# A helical minibinder against a carboxypeptidase regulatory-like domain

An isoleucine sits on a strand at this binding site, with a leucine and a methionine nearby and acidic side chains scattered around them. The target is a carboxypeptidase regulatory-like domain-containing protein from Adhaeretor mobilis, and the binder was a helical design of 73 residues. All structures and binding effects described here were computed, and none was measured.

Target sequence: MSLRTLLFCALGCVAPLGGCADENAVGRFAVSGTVAYDGQQITNGTIDLIPANGFDGKSAGAKIIDGRYEIPQLEGPEQGPYLVMIVANRPSGKRVPADEGSSELVDVPEQYIPSIYNDRTTLKAEISGDRDDLNFDLEKPKQTRRRR

Starting binder sequence: QVSPLILFYAKDPSRYIKRISPEYASKMERLAKNPKKKKQLAVLWRKLQELGIIDHEIKVAAFKEFKEYAEKQ

In the starting model, the binder's helix 4 lay across that isoleucine, target I50, touching it with V60 and F63. On the same helix, H56 rested against target A60 and G61, and K59 engaged target T46 and D48. Helix 3 covered target V96, V106, V108 and P109. From helix 2, K27 and R30 formed salt bridges with target D99 and E100 respectively, while L5 of helix 1 met target D119.

Each candidate was made from, and compared with, the best design so far, which I call the parent.

## Helix 4 over target I50

For V60->K, the predicted change in binding was a large decrease. Binder V60 had rested on target I50 and S59, and with lysine there the complex could not be modelled with confidence. A long, charged side chain was probably hard to accommodate against the isoleucine.

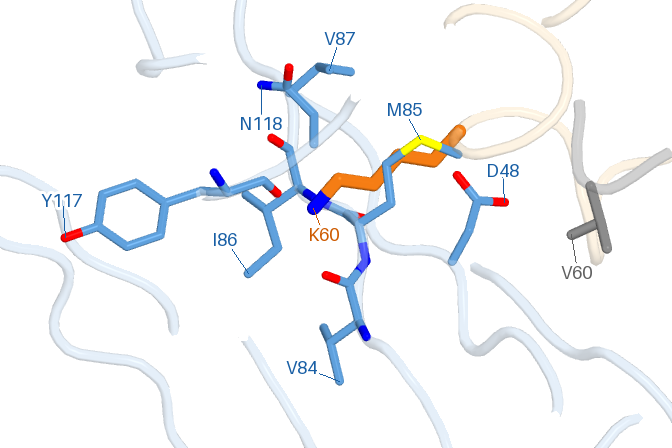
V60->K laid onto the parent's pose near target D48, M85 and N118, with the old side chain gray, the new one orange and target residues blue. The close-ups each come from a single predicted structure, whose polar contacts are dashed; the text goes by what most predictions agree on, which may be fewer bonds.

The combination L5->S, F63->L and K64->Q was predicted to be strongly unfavorable for binding, and it gave no reliable pose. Binder F63 had spanned target I50, L83, D119 and T121, and L5 had leaned on D119, whereas K64 only grazed I50 and P51. Shrinking both hydrophobic side chains plausibly removed too much contact surface, though their effects could not be separated.

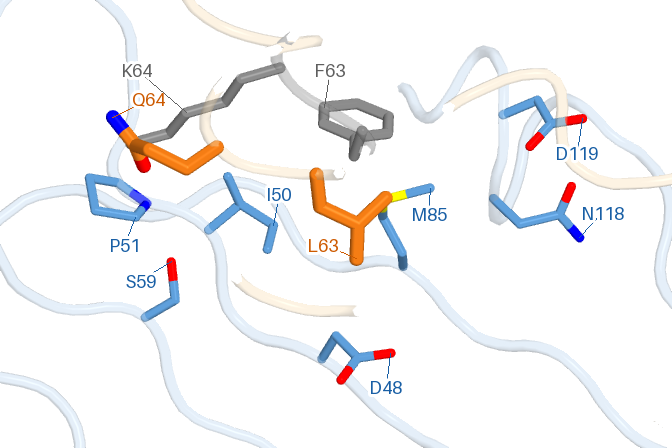
F63->L and K64->Q, with target I50, P51, M85 and D119 among the residues drawn.

## Helices 1 to 3 and the acidic loops

With K27->F, R46->I and E57->S, binding dropped in the model. Binder F27 still touched target D99, but a neutral ring could not keep the lysine's salt bridge. I46 retained target P109 and added N89, and position 57 stayed at the fringe of target S59. The lost charge pair was one possible cost.

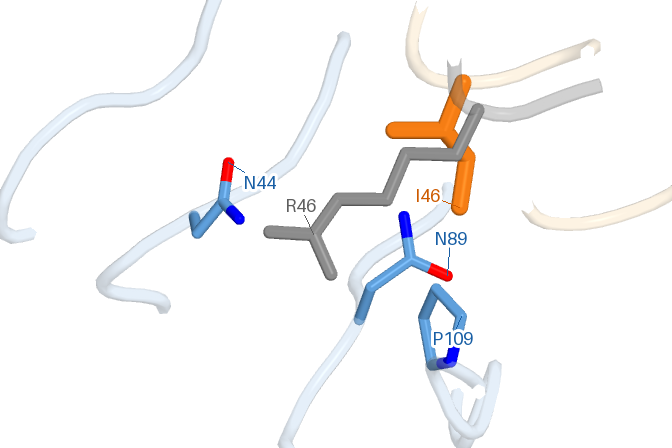
R46->I beside target N44, N89 and P109.

L5->M with E71->K gave a large increase in predicted binding, and this candidate became the parent. Binder M5 kept the packing and backbone hydrogen bond to target D119 and also reached M85, as a longer, more flexible side chain can. Position 71 had no lasting contact before or after. That made methionine the likelier contributor, although a longer-range effect of the charge reversal remained possible.

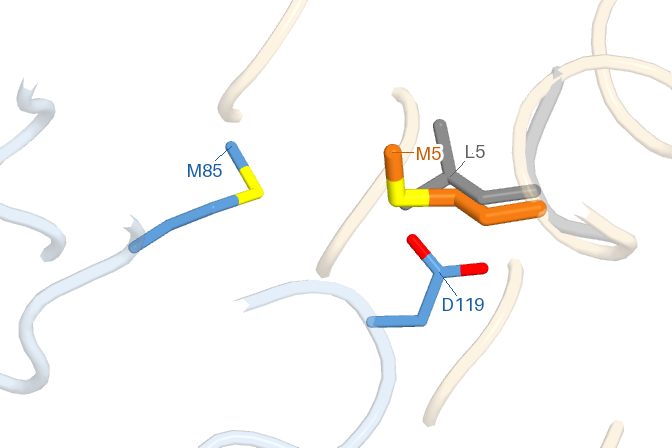
L5->M beside target M85 and D119.

The pair M5->L and K27->E came out as strongly unfavorable for predicted binding, with no trustworthy placement of the binder. It restored the leucine that had not reached target M85, and it put a carboxylate where binder K27 had paired with target D99. Lost packing, charge repulsion or both could have been responsible.

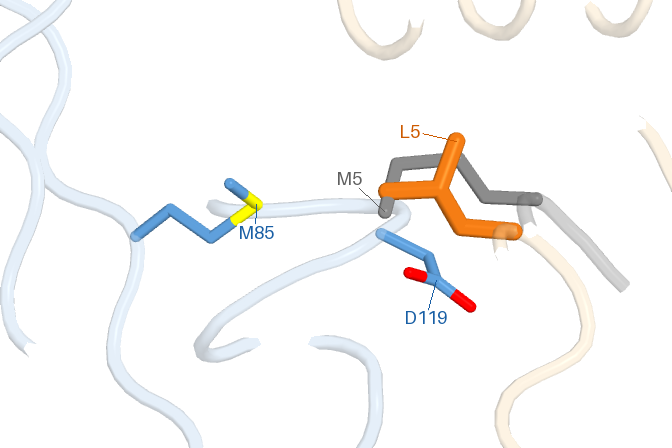
M5->L with target M85 and D119.

When V43->F and R46->M were tried, modelled binding fell steeply. Binder V43 had fitted against target V106 and V108, but the phenylalanine touched P109 instead. M46 lay on target N89 and P109 without the arginine's hydrogen bond to the D107 backbone. Elsewhere, binder E50 gained a backbone hydrogen bond to target K63, while M5 lost its bond to D119, K39 left V96 and K64 left I50. Such scattered losses suggested that the binder had shifted, perhaps to make room for the ring.

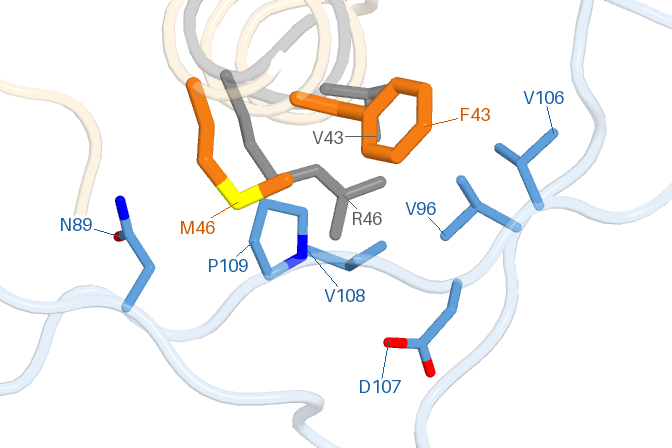
V43->F and R46->M among target N89, V106, D107, V108 and P109.

## Around target S59 and the valine patch

For V60->A alone, the computed change in binding was an increase, and the alanine was carried forward. Binder A60 still touched target I50 but no longer S59. Binder H56 now hydrogen bonded to S59, including its backbone, while K64 lost contact with I50. I inferred that the smaller side chain let helix 4 settle into a better position, which also fitted the earlier result with lysine.

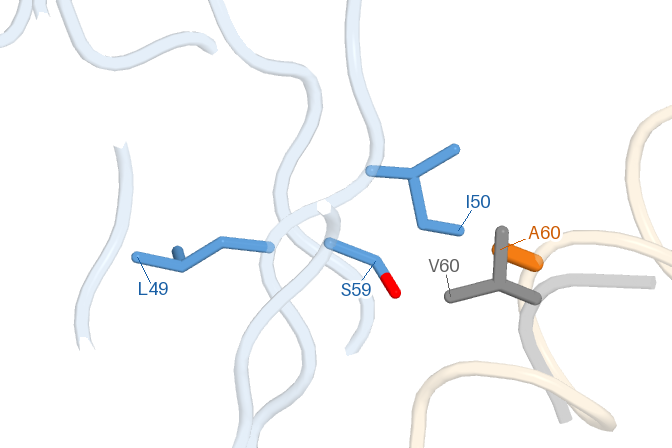
V60->A next to target L49, I50 and S59.

The set K39->E, Q49->L and E50->I was computed to be unfavorable for binding. Binder K39 had sat close to the like-charged target K94, and glutamate turned that into a salt bridge while staying on V108. However, L49 gave up the glutamine's slight contacts, the backbone hydrogen bond from binder position 50 to target K63 disappeared, and M5 came off target M85. Those losses may have outweighed the new charge pair.

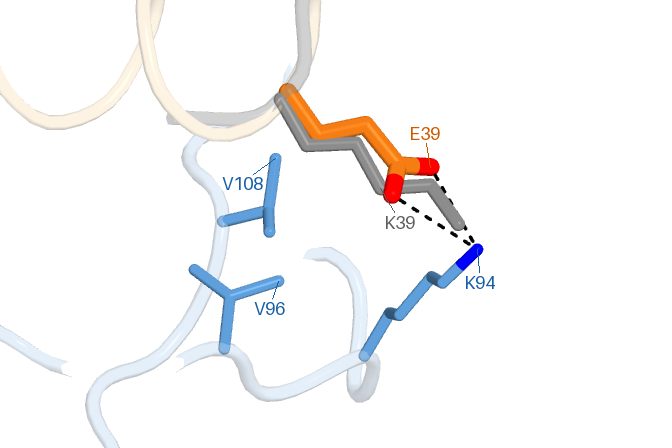
K39->E near target K94, V96 and V108.

With R30->A, V43->N and H56->N, binding dropped sharply, according to the model, and no dependable pose emerged. These changes removed the charge that paired with target E100, set a polar amide where valine had met V106 and V108, and replaced the histidine lying along S59, A60 and G61. With separate parts of the interface disturbed together, no single change could be blamed.

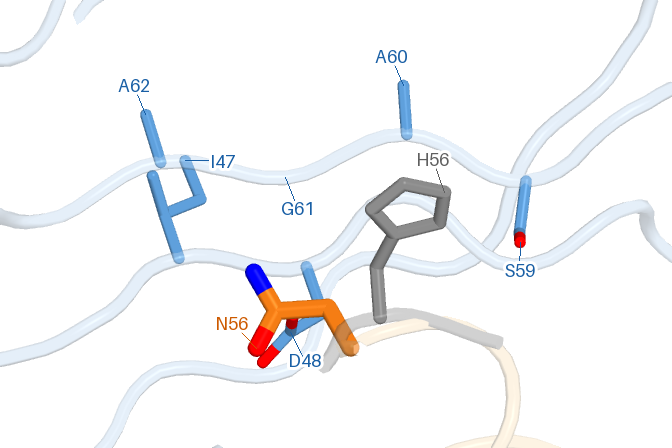
H56->N superimposed on the parent's pose, near target D48, S59, A60 and G61.

## Target M85 and I50

M5->I, A60->I and K67->L together produced a large decrease in predicted binding and left the pose uncertain. Binder K67 had only brushed target N53, so the other changes seemed more relevant. A branched isoleucine at position 5 might have fallen short of target M85, and at position 60 it returned bulk to a spot over I50 where alanine had been preferred.

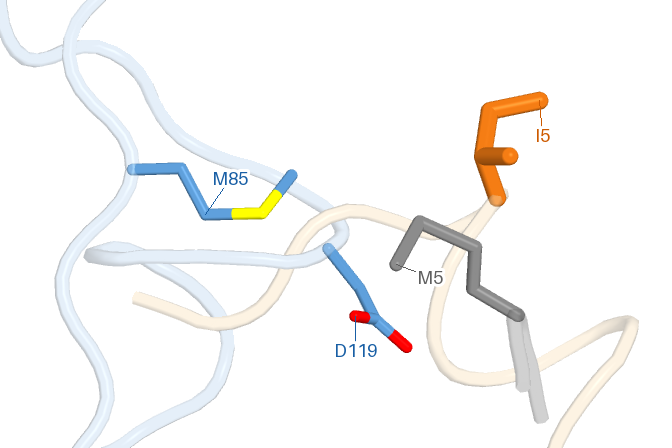
M5->I placed on the parent's pose beside target M85 and D119.

The candidate carrying M5->L, K47->L and A60->V was predicted to be highly unfavorable for binding. Binder L5 held target D119 but missed M85. V60 touched target S59 again, H56 lost its hydrogen bonds to that serine, and R30 lost its salt bridge to E100. Position 47 made no persistent contact either way. The pattern supported the idea that valine at 60 interfered with the histidine.

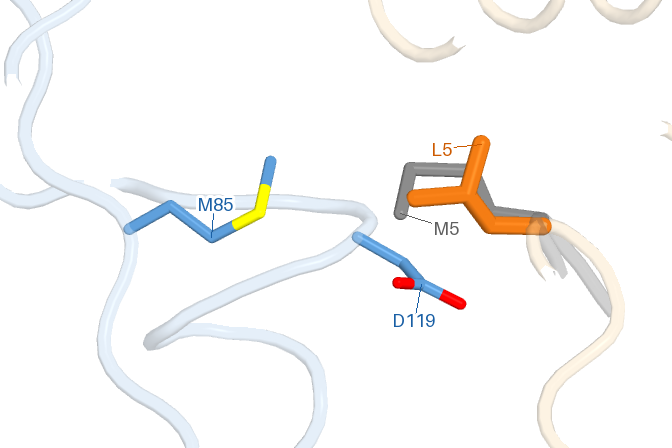
M5->L shown with target M85 and D119.

## Helices 3 and 4 along the strands

After A42->I, V43->A and Q49->R, modelled binding fell a long way, and the binder could not be placed reliably. Binder A42 had lain against target P109, where isoleucine may have been too large, while alanine at 43 offered less surface to V106 and V108. Arginine at 49 also brought a positive charge near target K63, which the glutamine had grazed.

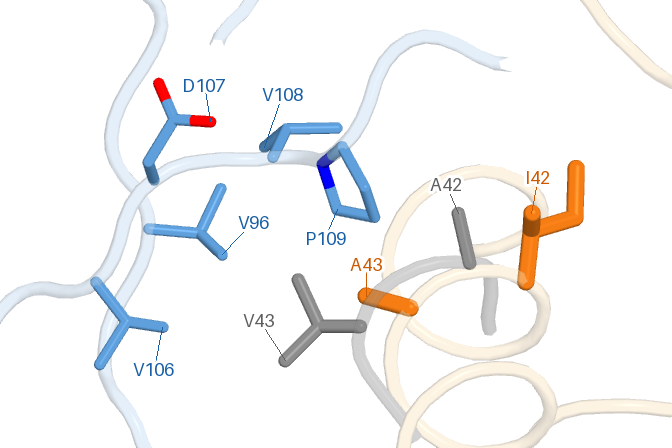
V43->A and A42->I overlaid on the parent's pose, with target V106, V108 and P109.

For E50->L, K59->E and F63->V, the predicted change was a large decrease in binding, again without a credible pose. Binder K59 had hydrogen bonded to target T46 and paired with D48, which a glutamate would be expected to repel. Valine was unlikely to cover what F63 had covered, including target I50, L83 and M85. Binder E50 had made a backbone hydrogen bond to target K63, whose fate was unknown.

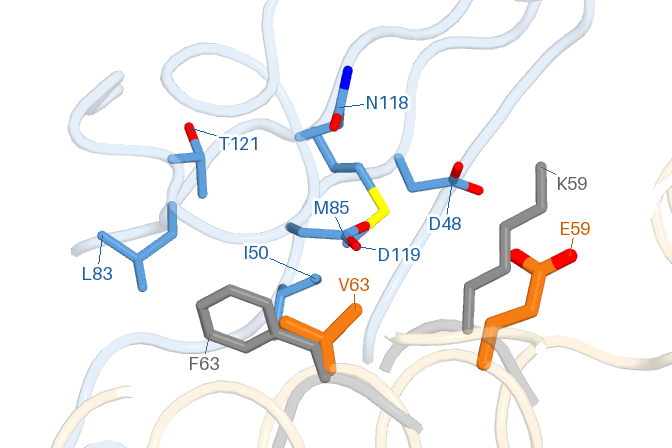
F63->V and K59->E laid onto the parent's pose near target D48, I50, L83 and M85.

## Helix 3 beside target K94

Y9->I, K39->E and R46->N were jointly predicted to be favorable for binding, and all were carried into the new parent. Binder E39 again formed the salt bridge with target K94, N46 kept the contact with P109, and position 9 stayed off the interface. Binder H56 gained packing on target D48 and F66 on D119, while M5 and F63 stopped packing on D119. The charge pair was an appealing explanation, but it was never tested alone and had also appeared in a candidate that fared worse.

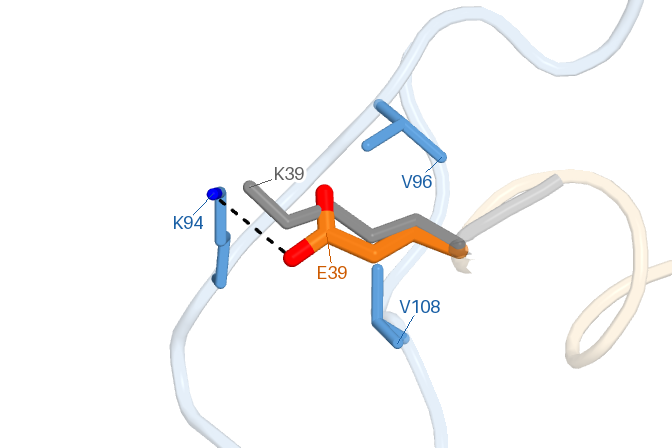
K39->E with target K94, V96 and V108.

With R30->F and E39->R, binding held about steady in the model, and the parent was retained. Binder F30 lost the salt bridge to target E100 and found no stable contact. R39 still lay on target K94 and V108, now with like charges close together. Neither salt bridge therefore looked essential, and the packing at position 39 may have mattered more than its charge.

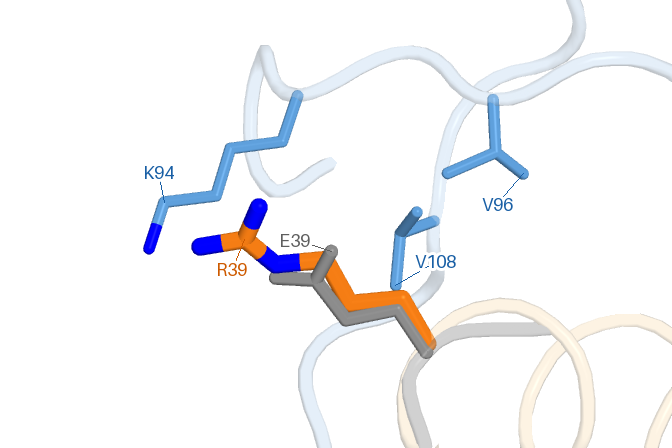
E39->R beside target K94, V96 and V108.

## Helix 4 and target D48

For Q49->Y with F63->Y, the computed change in binding was a decrease. Binder Y49 now rested on target T46 and K63, and Y63 kept the phenylalanine's contacts with I50, L83 and M85. Binder H56, however, lost its packing on target D48 and its hydrogen bond to S59. Either the added bulk at 49 or a hydroxyl in a hydrophobic patch could have nudged helix 4.

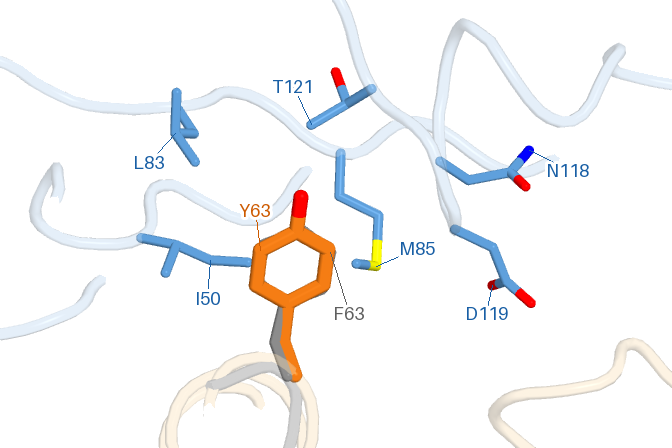
F63->Y against target I50, L83 and M85.

The single change K59->R was predicted to be unfavorable for binding. Arginine kept the salt bridge and packing with target D48 but lost the hydrogen bond to T46. Binder H56 also stopped packing on target D48 and S59, and F63 came off M85. Positive charge alone was apparently insufficient, and the broader guanidinium probably fitted less well than the lysine's compact amine.

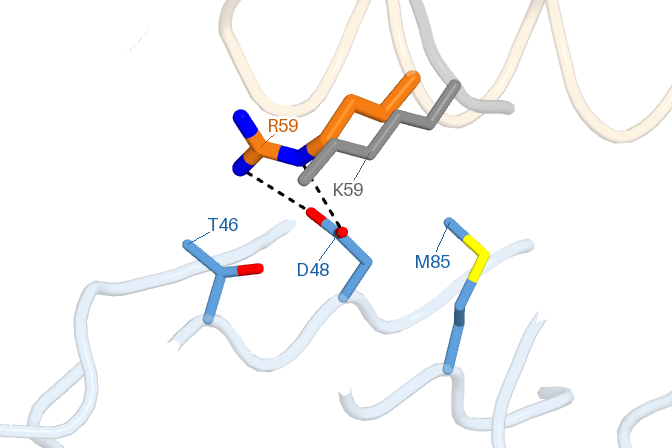
K59->R among target T46, D48 and M85.

With P4->A, E39->K and A60->V, binding dropped heavily, as modelled. Binder A4 gained a backbone hydrogen bond to target D119, and K39 stayed on K94 and V108 without the salt bridge. V60 once more touched target S59, H56 lost its hydrogen bond there, and both H56 and K59 lost packing on D48. Since a positive residue at 39 had been tolerated before, the valine was the stronger suspect.

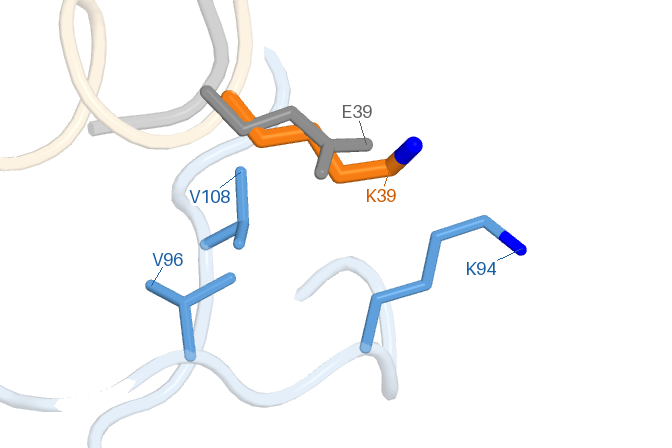
E39->K near target K94, V96 and V108.

## The complex as a whole

The best design overall carried L5->M, Y9->I, K39->E, R46->N, V60->A and E71->K. It had a confidently modelled interface and was predicted to bind far better than the starting design.

Final binder sequence: QVSPMILFIAKDPSRYIKRISPEYASKMERLAKNPKKKEQLAVLWNKLQELGIIDHEIKAAAFKEFKEYAKKQ

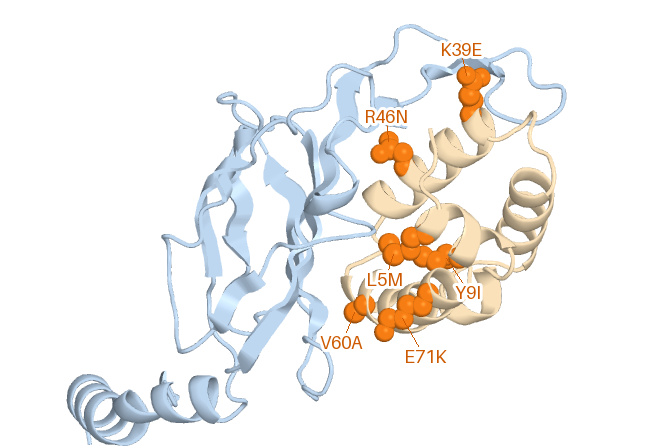
The whole final complex, with the target pale blue, the binder pale orange and the side chains that differ from the start as orange spheres.

## What the target wants from a binder

The predictions favored a closely fitted helix 4, and the clearest evidence came from single changes. Binder position 60 did best as alanine over target I50, apparently leaving H56 room to hydrogen bond with S59. Position 59 did better as lysine than arginine, engaging both target T46 and D48. Evidence from combined changes also favored phenylalanine at 63 against target I50, L83 and M85, methionine at 5 reaching M85, and valine at 43 against V106 and V108.

The edges seemed more forgiving. Binder E39 and R30 complemented target K94 and E100 but could be replaced together at little predicted cost, and asparagine sufficed at 46 beside target P109. Binder K27, paired with target D99, appeared worth keeping, though it was never changed alone.

The predictions argued against anything larger than alanine at binder position 60, smaller or more polar replacements for F63, a change of size or polarity at 43, and acidic side chains facing target D48 or D99.